# Editing an antibody Fv against a Cellulomonas sulfur carrier

The target is the molybdopterin synthase sulfur carrier subunit from Cellulomonas: MTATMLLPAVLAGRAGGARTLHVTGATIAEVLEHVGAEHADLVEVIRGREGLSRYVNVYVNEVDVRGSGGLDTPVAAGDEIAVIPAVAGG

The starting binder is an antibody Fv: VH: QVQLVQSGAEVKKPGASVKVSCKASGYTSAIDEINWVRQAPGQGLEWMGEILLYIGAAYYDEKFQGRVTMTRDTSISTAYMELSRLRSDDTAVYYCARLSRSPLNPDDYWGQGTTVTVSS VL: DIQMTQSPSFLSASVGDRVTITCRASQSVYDDLAWYQQKPEKAPKRLIYKASNLQSGVPSRFSGSGSGTEFTLTISSLQPEDFATYYCQQDYYVPYTFGQGTKLEIK

In silico complex, binder last:
């Protein structure tokens, strides 16, 4: 069983065109590592050397990972991971 | 209340360019991305691309083959779509829309549409 | 590109009827399917997102179902204000694509 990752259209171009990826991993860090095996360009936009990109927010089941475990946030089968564009000014 | 307000109708000759604006008003922090969709007279809807307002990155449908450019000015909460090398079959109503399916904010917002007529 | 085919293209029905419109995708779009209503000379309005989720403010007589390649929009009891053209749209794969539309006329 897998979790799902929802992408904005701009990032879908770095994932072969798909807006929804079926992903695996026990944490956000592991999910990004597994996604990066096929879509390295995508993962480089979601995170850099020092953690998650300031241009996106990442949510697991509607909870901002920055307010929980960050990259160590647990991910279970059936979870929804939303990569949501950051808004100007907030 | 969030509204998307577009610039007015345009009449252009073949070979020209048109730039349509789309201004967000009201609670503009709910507007994170803008999609552009067009509709030729009597025809269906055609997606053109999307721009993320904060970083300005855009993705275009390959159909427009380097003729479309999407930009924004965050200081006035406005997105722009420019279509160049206009042809008569670019005659359409052009809509800006926020069409997110984010579970945090799945609301959609549409501009009123901008009619672009391309004729010789 | 994922092709979206609606059926029927044109439908005439009476107030109170149950109306069903179908949408078929050329390949799986999972549940990434939206339904729109468009009245003449107006912008579209999204009714359903992610196959079955009703937008806020949309009457409960509208419902969506399906997954993969086959999807259905149902109006359980047609009202006079439901005269419009209806579009499905997949947003699984860029470019997003719309069905050709179903024009619904009320007898």
């Amino acid at each position: 069983m897998t979790a799902t990752m929802l992408l904005p259209a701009v990032l879908a171009g770095r994932a072969g065109g798909a807006r929804t990826l079926h992903v695996t991993g026990a944490t956000i860090a592991e999910v990004l590592e597994h996604v990066g095996a096929e879509h390295a360009d995508l993962v480089e936009v979601i995170r850099g050397r020092e953690g998650l990109s300031r241009y996106v927010n990442v949510y697991v089941n509607e909870v901002d990972v920055r307010g929980s475990g960050g990259l160590d946030t647990p991910v279970a089968a059936g979870d929804e991971i939303a990569v949501i564009p950051a808004v100007a000014g907030g | 209340q969030v509204q998307l307000v577009q610039s007015g109708a345009e009449v252009k000759k073949p070979g020209a360019s048109v730039k349509v604006s789309c201004k967000a008003s009201g609670y503009t922090s709910a507007i994170d991305e803008i999609n552009w969709v067009r509709q030729a007279p009597g025809q269906g809807l055609e997606w053109m691309g999307e721009i993320l307002l904060y970083i300005g990155a855009a993705y275009y449908d390959e159909k427009f083959q380097g003729r479309v450019t999407m930009t924004r000015d965050t200081s006035i909460s406005t997105a722009y779509m420019e279509l160049s090398r206009l042809r008569s079959d670019d005659t359409a109503v052009y809509y800006c829309a926020r069409l997110s399916r984010s579970p945090l904010n799945p609301d959609d917002y549409w501009g009123q549409g901008t009619t672009v007529t391309v004729s010789s | 590109d994922i092709q979206m085919t609606q059926s029927p293209s044109f439908l005439s029905a009476s107030v109170g009827d149950r109306v069903t419109i179908t949408c078929r995708a050329s390949q799986s779009v999972y549940d990434d399917l939206a339904w729109y209503q468009q009245k003449p000379e107006k912008a579209p309005k999204r009714l359903i997102y992610k196959a079955s989720n009703l937008q806020s403010g949309v009457p409960s007589r509208f419902s969506g179902s399906g997954s993969g390649t086959e999807f259905t929009l149902t109006i359980s009891s047609l009202q006079p204000e439901d005269f419009a053209t209806y579009y499905c749209q997949q947003d699984y794969y860029v470019p997003y694509t719309f069905g050709q539309g179903t024009k619904l006329e009320i007898k």

Binder residues carry H: or L: for the heavy or light chain, and target residues have no prefix. Numbering is sequential along each chain, following no antibody scheme.

The site spans a helical patch at Ala9 and Val10, the stretch from Gly16 to His22, and a surface around Tyr59, Glu62 and Pro85. All structures and binding effects described here are computed, not measured. Each step edits the parent, meaning the best design so far.

## Step 1: L:Val94

The edit is leucine in place of L:Val94, a CDR-L3 residue that rests against Ala9, Ala12 and Gly17 and shares a backbone hydrogen bond with Gly17. With leucine, the binder is expected to bind less tightly, so the parent stays. No reliable pose emerges; the niche may be too small for leucine.

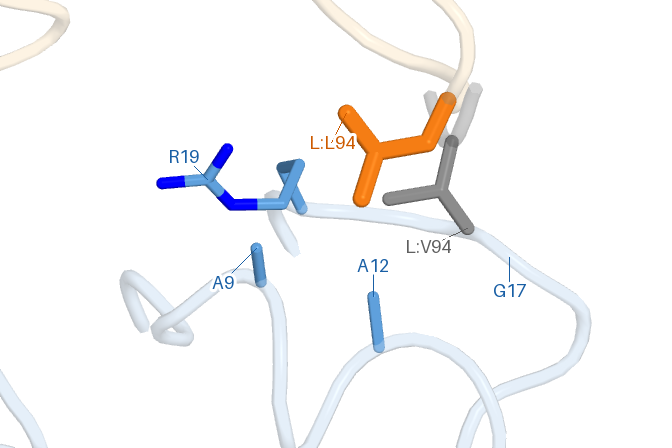
Leucine (orange) in place of L:Val94 (gray), with target residues Ala9, Ala12, Gly17 and Arg19 in blue. These views use one predicted model apiece and draw its polar contacts as dashes; a bond that most other predictions lack is treated as absent in the text.

## Step 2: H:Ala58, L:Tyr92, L:Tyr93

Valine goes in place of H:Ala58, which grazes Val10, arginine in place of L:Tyr92, and asparagine in place of L:Tyr93. The tyrosines line the stretch from Gly16 to Thr20. With these installed, the binder is predicted to prove far inferior, and the parent stays. Its placement is uncertain. Lost aromatic packing could contribute, but no edit is isolated.

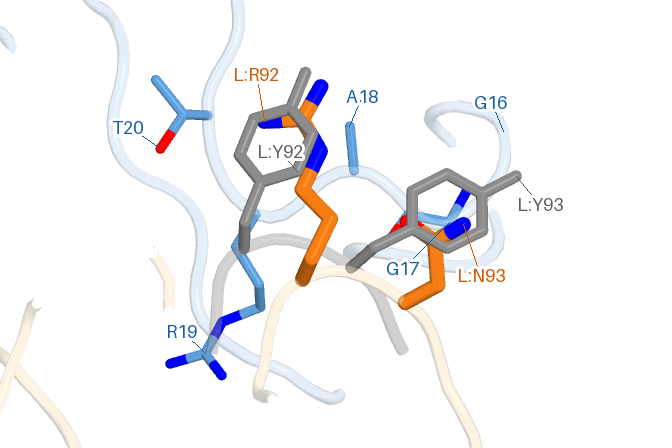
Arginine and asparagine in place of L:Tyr92 and L:Tyr93, beside Gly16 through Thr20.

## Step 3: L:Asp32, L:Lys50, L:Tyr93

This step puts lysine in place of L:Asp32, which hydrogen-bonds to Thr20; arginine in place of L:Lys50, which skims Glu80; and isoleucine in place of L:Tyr93, which covers Gly16 through Ala18. The short version: much worse predicted binding. The parent stays, and without a dependable pose the cause remains open.

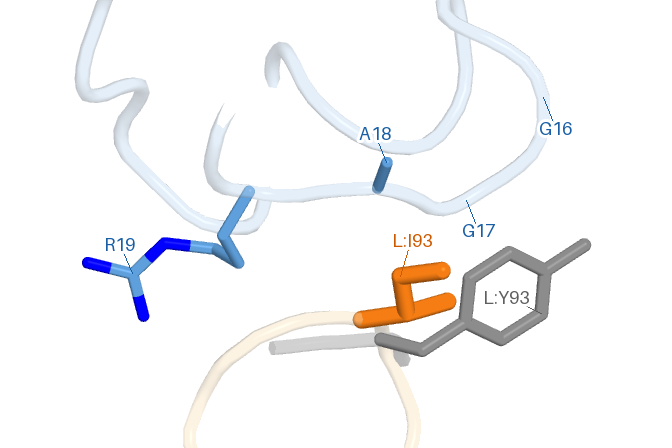
Isoleucine in place of L:Tyr93, overlaid on the parent's pose near Gly16 through Arg19.

## Step 4: L:Tyr30

Glutamine goes in place of L:Tyr30, whose ring leans on His22 from CDR-L1. With glutamine, the binder is expected to bind far less tightly, so tyrosine stays. The complex becomes uncertain, suggesting that a flexible amide cannot replace the flat ring against histidine.

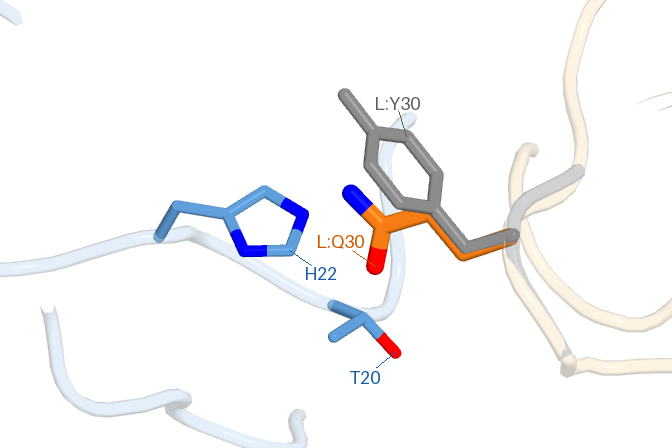
Glutamine in place of L:Tyr30, overlaid on the parent's pose near Thr20 and His22.

## Step 5: H:Leu52, H:Ala57, L:Tyr96

Valines go in place of H:Leu52, which contacts Val10 and Pro85, and H:Ala57, which brushes Val10. Phenylalanine goes in place of L:Tyr96, which touches Ala9 and hydrogen-bonds to Arg19. With these installed, the design is predicted to prove a far inferior binder and is dropped. No clear pose remains; disturbed CDR-H2 packing or the missing hydroxyl might be responsible.

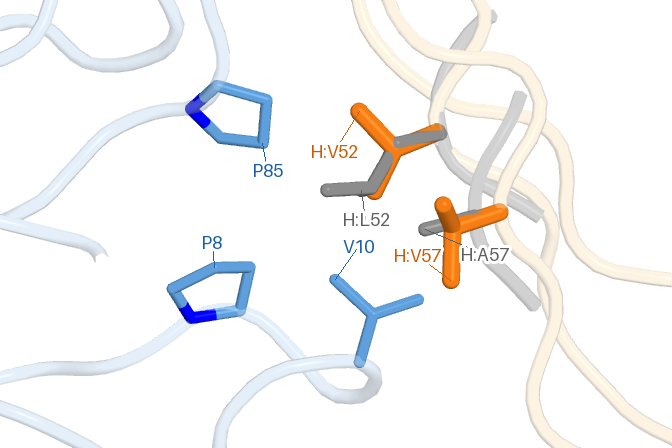
Valines in place of H:Leu52 and H:Ala57, near Pro8, Val10 and Pro85.

## Step 6: H:Tyr59

The edit is leucine in place of H:Tyr59, which lies against Val10 and Gly13 from CDR-H2. The short version for leucine: much worse predicted binding, so the parent stays. The variant cannot be placed reliably. This patch may need a broad ring as well as hydrophobicity.

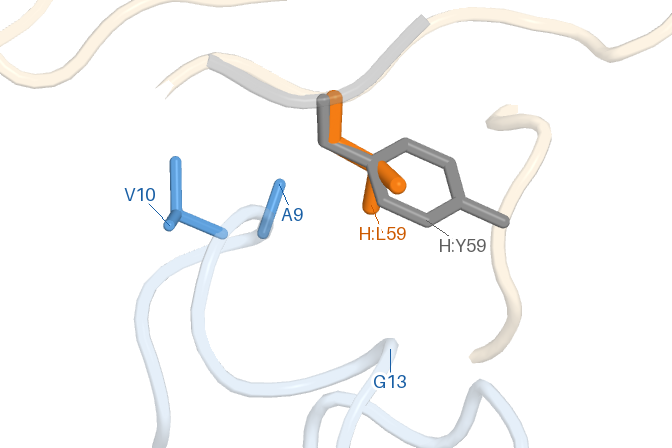
Leucine in place of H:Tyr59, overlaid on the parent's pose near Ala9, Val10 and Gly13.

## Step 7: H:Arg101

Isoleucine goes in place of H:Arg101 in CDR-H3, which hydrogen-bonds to Thr20 and sits close to Arg19. With isoleucine, the binder is expected to bind more tightly, and it becomes the parent.

Isoleucine only grazes Arg19 and Ile84, so the gain probably comes from relieving repulsion between positive charges. Elsewhere, H:Asp32 meets Pro85, H:Tyr54 meets Arg54 and H:Pro103 meets the target's Tyr59, while L:Tyr96 lets go of Arg19.

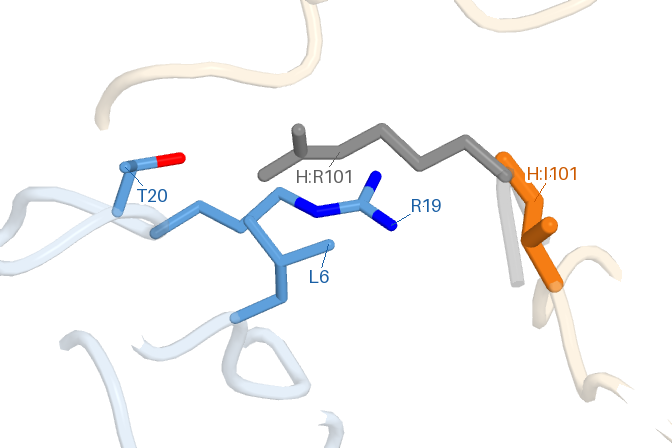
Isoleucine in place of H:Arg101, near Leu6, Arg19 and Thr20.

## Step 8: H:Asp32, H:Tyr54, L:Tyr93

Phenylalanine goes in place of H:Asp32, which touches Pro85; isoleucine in place of H:Tyr54, which spans Arg54, Tyr55 and Ala86 through Ala88; and serine in place of L:Tyr93, over Gly16 through Ala18. With these installed, the binder is predicted to prove far inferior. The parent stays, and no trustworthy structure explains the loss.

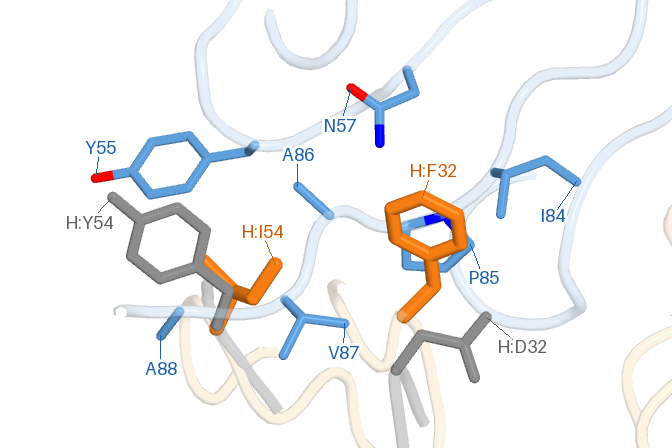
Isoleucine and phenylalanine in place of H:Tyr54 and H:Asp32, overlaid on the parent's pose near Tyr55 and Ile84 through Ala88.

## Step 9: H:Glu33, H:Ile101, L:Tyr93

Leucine goes in place of H:Glu33, which skims Pro8 and Pro85; methionine in place of H:Ile101, beside Arg19 and Ile84; and arginine in place of L:Tyr93, on the Gly16 loop. The short version: worse predicted binding, so the parent stays.

Methionine reaches Leu7, Pro8, Arg19 and Ile84, leucine grazes Pro8, and arginine keeps the hydrogen bond to Gly16's backbone. However, the binder shifts and H:Glu50 loses its hold on Val10. These mixed changes do not single out a cause.

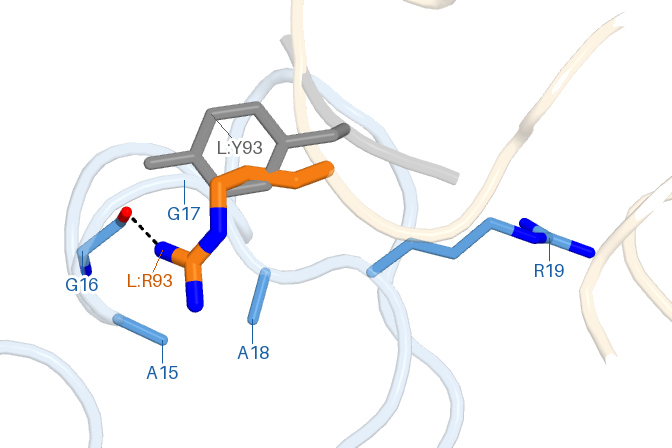
Arginine in place of L:Tyr93, beside Ala15 through Arg19.

## Step 10: H:Leu52, H:Ile55, H:Ile101

Aspartate goes in place of H:Leu52, against Val10 and Pro85; lysine in place of H:Ile55, against Tyr55; and valine in place of H:Ile101, near Arg19 and Ile84. With these, the binder is expected to bind far less tightly, and the parent stays. No convincing pose appears, plausibly because burying charges against nonpolar surface is costly.

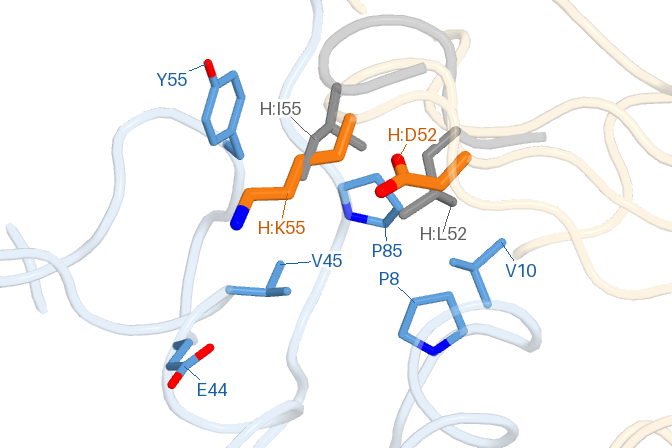
Aspartate and lysine in place of H:Leu52 and H:Ile55, overlaid on the parent's pose near Val10, Tyr55 and Pro85.

## Step 11: H:Glu33, L:Asp32, L:Tyr96

Alanine goes in place of H:Glu33, near Pro8 and Pro85; serine in place of L:Asp32, which hydrogen-bonds to Thr20; and tryptophan in place of L:Tyr96, which touches Ala9. With these installed, the design is predicted to prove a far superior binder and becomes the parent.

Tryptophan lies against Arg19, serine only brushes Thr20, and alanine makes no steady contact. The pose shifts: H:Glu50 loses its bond to Val10 but forms a salt bridge with Arg19, and H:Ile31 reaches the target's Tyr59 and Ile84. An aromatic face and a carboxylate both suit arginine, a plausible explanation, though no edit can be credited alone.

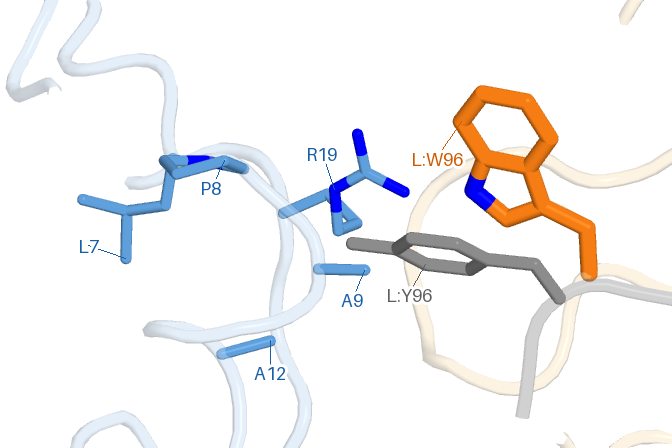
Tryptophan in place of L:Tyr96, near Pro8, Ala9 and Arg19.

## Step 12: H:Glu50, H:Tyr59, L:Tyr92

Glutamine goes in place of H:Glu50, partner to Ala9 and Arg19; glutamate in place of H:Tyr59, against Ala9 and Val10; and glycine in place of L:Tyr92, which holds Ala18 through Thr20. The short version: much worse predicted binding, so the parent stays. The pose is unresolved, and each edit could remove an anchor.

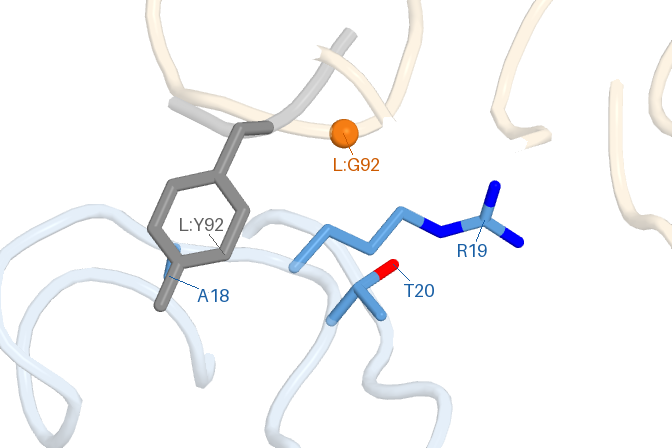
Glycine in place of L:Tyr92, beside Ala18, Arg19 and Thr20.

## Step 13: H:Ile31, L:Tyr93, L:Trp96

Phenylalanine goes in place of H:Ile31, against the target's Tyr59 and Ile84; arginine in place of L:Tyr93, against Gly17; and aspartate in place of L:Trp96, against Arg19. With these, the binder is expected to bind about as tightly, and the parent stays.

Phenylalanine additionally reaches Glu62 and Ala82, arginine hydrogen-bonds to Gly16's backbone, and aspartate forms a salt bridge with Arg19. Charge pairing may substitute for aromatic packing, or gains and losses may cancel.

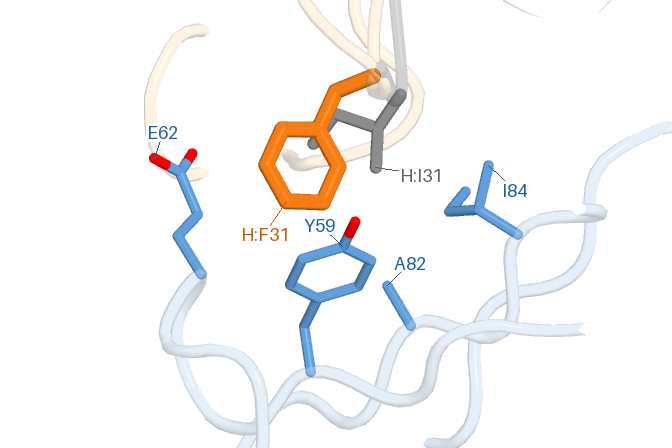
Phenylalanine in place of H:Ile31, near the target's Tyr59, Glu62, Ala82 and Ile84.

## Step 14: H:Glu50

Glutamine alone goes in place of H:Glu50, which hydrogen-bonds to Ala9's backbone and pairs with Arg19. With glutamine installed, the binder is predicted to prove far inferior, so glutamate stays. No reliable pose results. Glutamine is similar in size but neutral, which points to the salt bridge; this edit could by itself account for step 12.

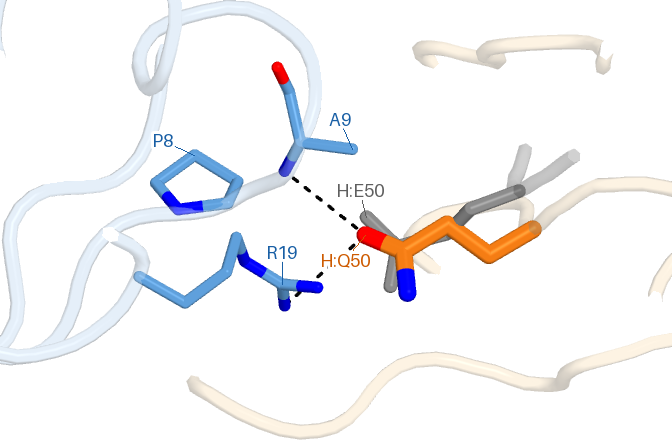
Glutamine in place of H:Glu50, near Pro8, Ala9 and Arg19.

## Step 15: H:Ile55

Leucine goes in place of H:Ile55, which now rests on Pro85 through Val87. The short version for leucine: likely no change in predicted binding, so the parent stays. Leucine retains Pro85 and Val87, although H:Ile31 and H:Ala57 lose their packing. Either branched hydrophobic side chain seems adequate.

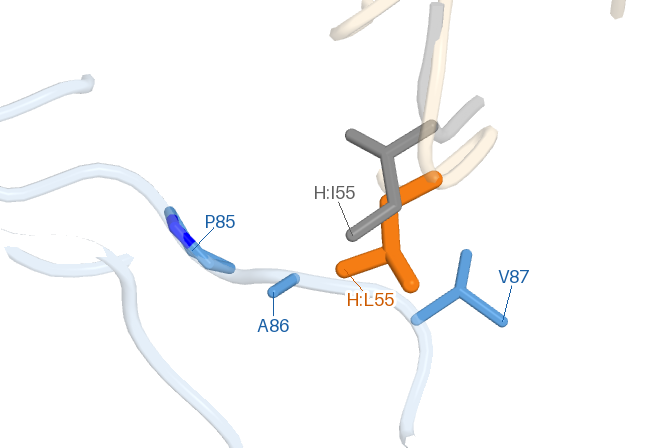
Leucine in place of H:Ile55, beside Pro85, Ala86 and Val87.

## What the predictions favor

The best design comes from step 11 and carries H:Ala33, H:Ile101, L:Ser32 and L:Trp96. Its interface is confidently modelled, and it is predicted to bind far better than the start: VH: QVQLVQSGAEVKKPGASVKVSCKASGYTSAIDAINWVRQAPGQGLEWMGEILLYIGAAYYDEKFQGRVTMTRDTSISTAYMELSRLRSDDTAVYYCARLSISPLNPDDYWGQGTTVTVSS VL: DIQMTQSPSFLSASVGDRVTITCRASQSVYDSLAWYQQKPEKAPKRLIYKASNLQSGVPSRFSGSGSGTEFTLTISSLQPEDFATYYCQQDYYVPWTFGQGTKLEIK

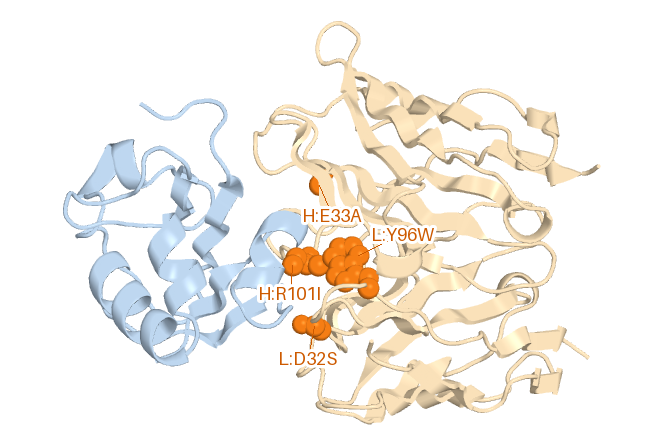
The final complex, with the target pale blue, the binder pale orange and edited side chains as orange spheres.

The predictions favor building around Arg19, with a carboxylate at H:Glu50, a neutral hydrophobic side chain at H:Ile101 and an aromatic face at L:Trp96, where aspartate is also tolerated alongside other edits. Nearby, compact L:Val94 and aromatic L:Tyr92 hold the target's backbone.

They also favor rings at H:Tyr59 and L:Tyr30, each tested alone only in the starting design, and probably nonpolar side chains at H:Leu52 and H:Ile55 against Pro85. They argue against a positive charge beside Arg19, neutralizing H:Glu50, enlarging L:Val94, or trading those rings for smaller side chains.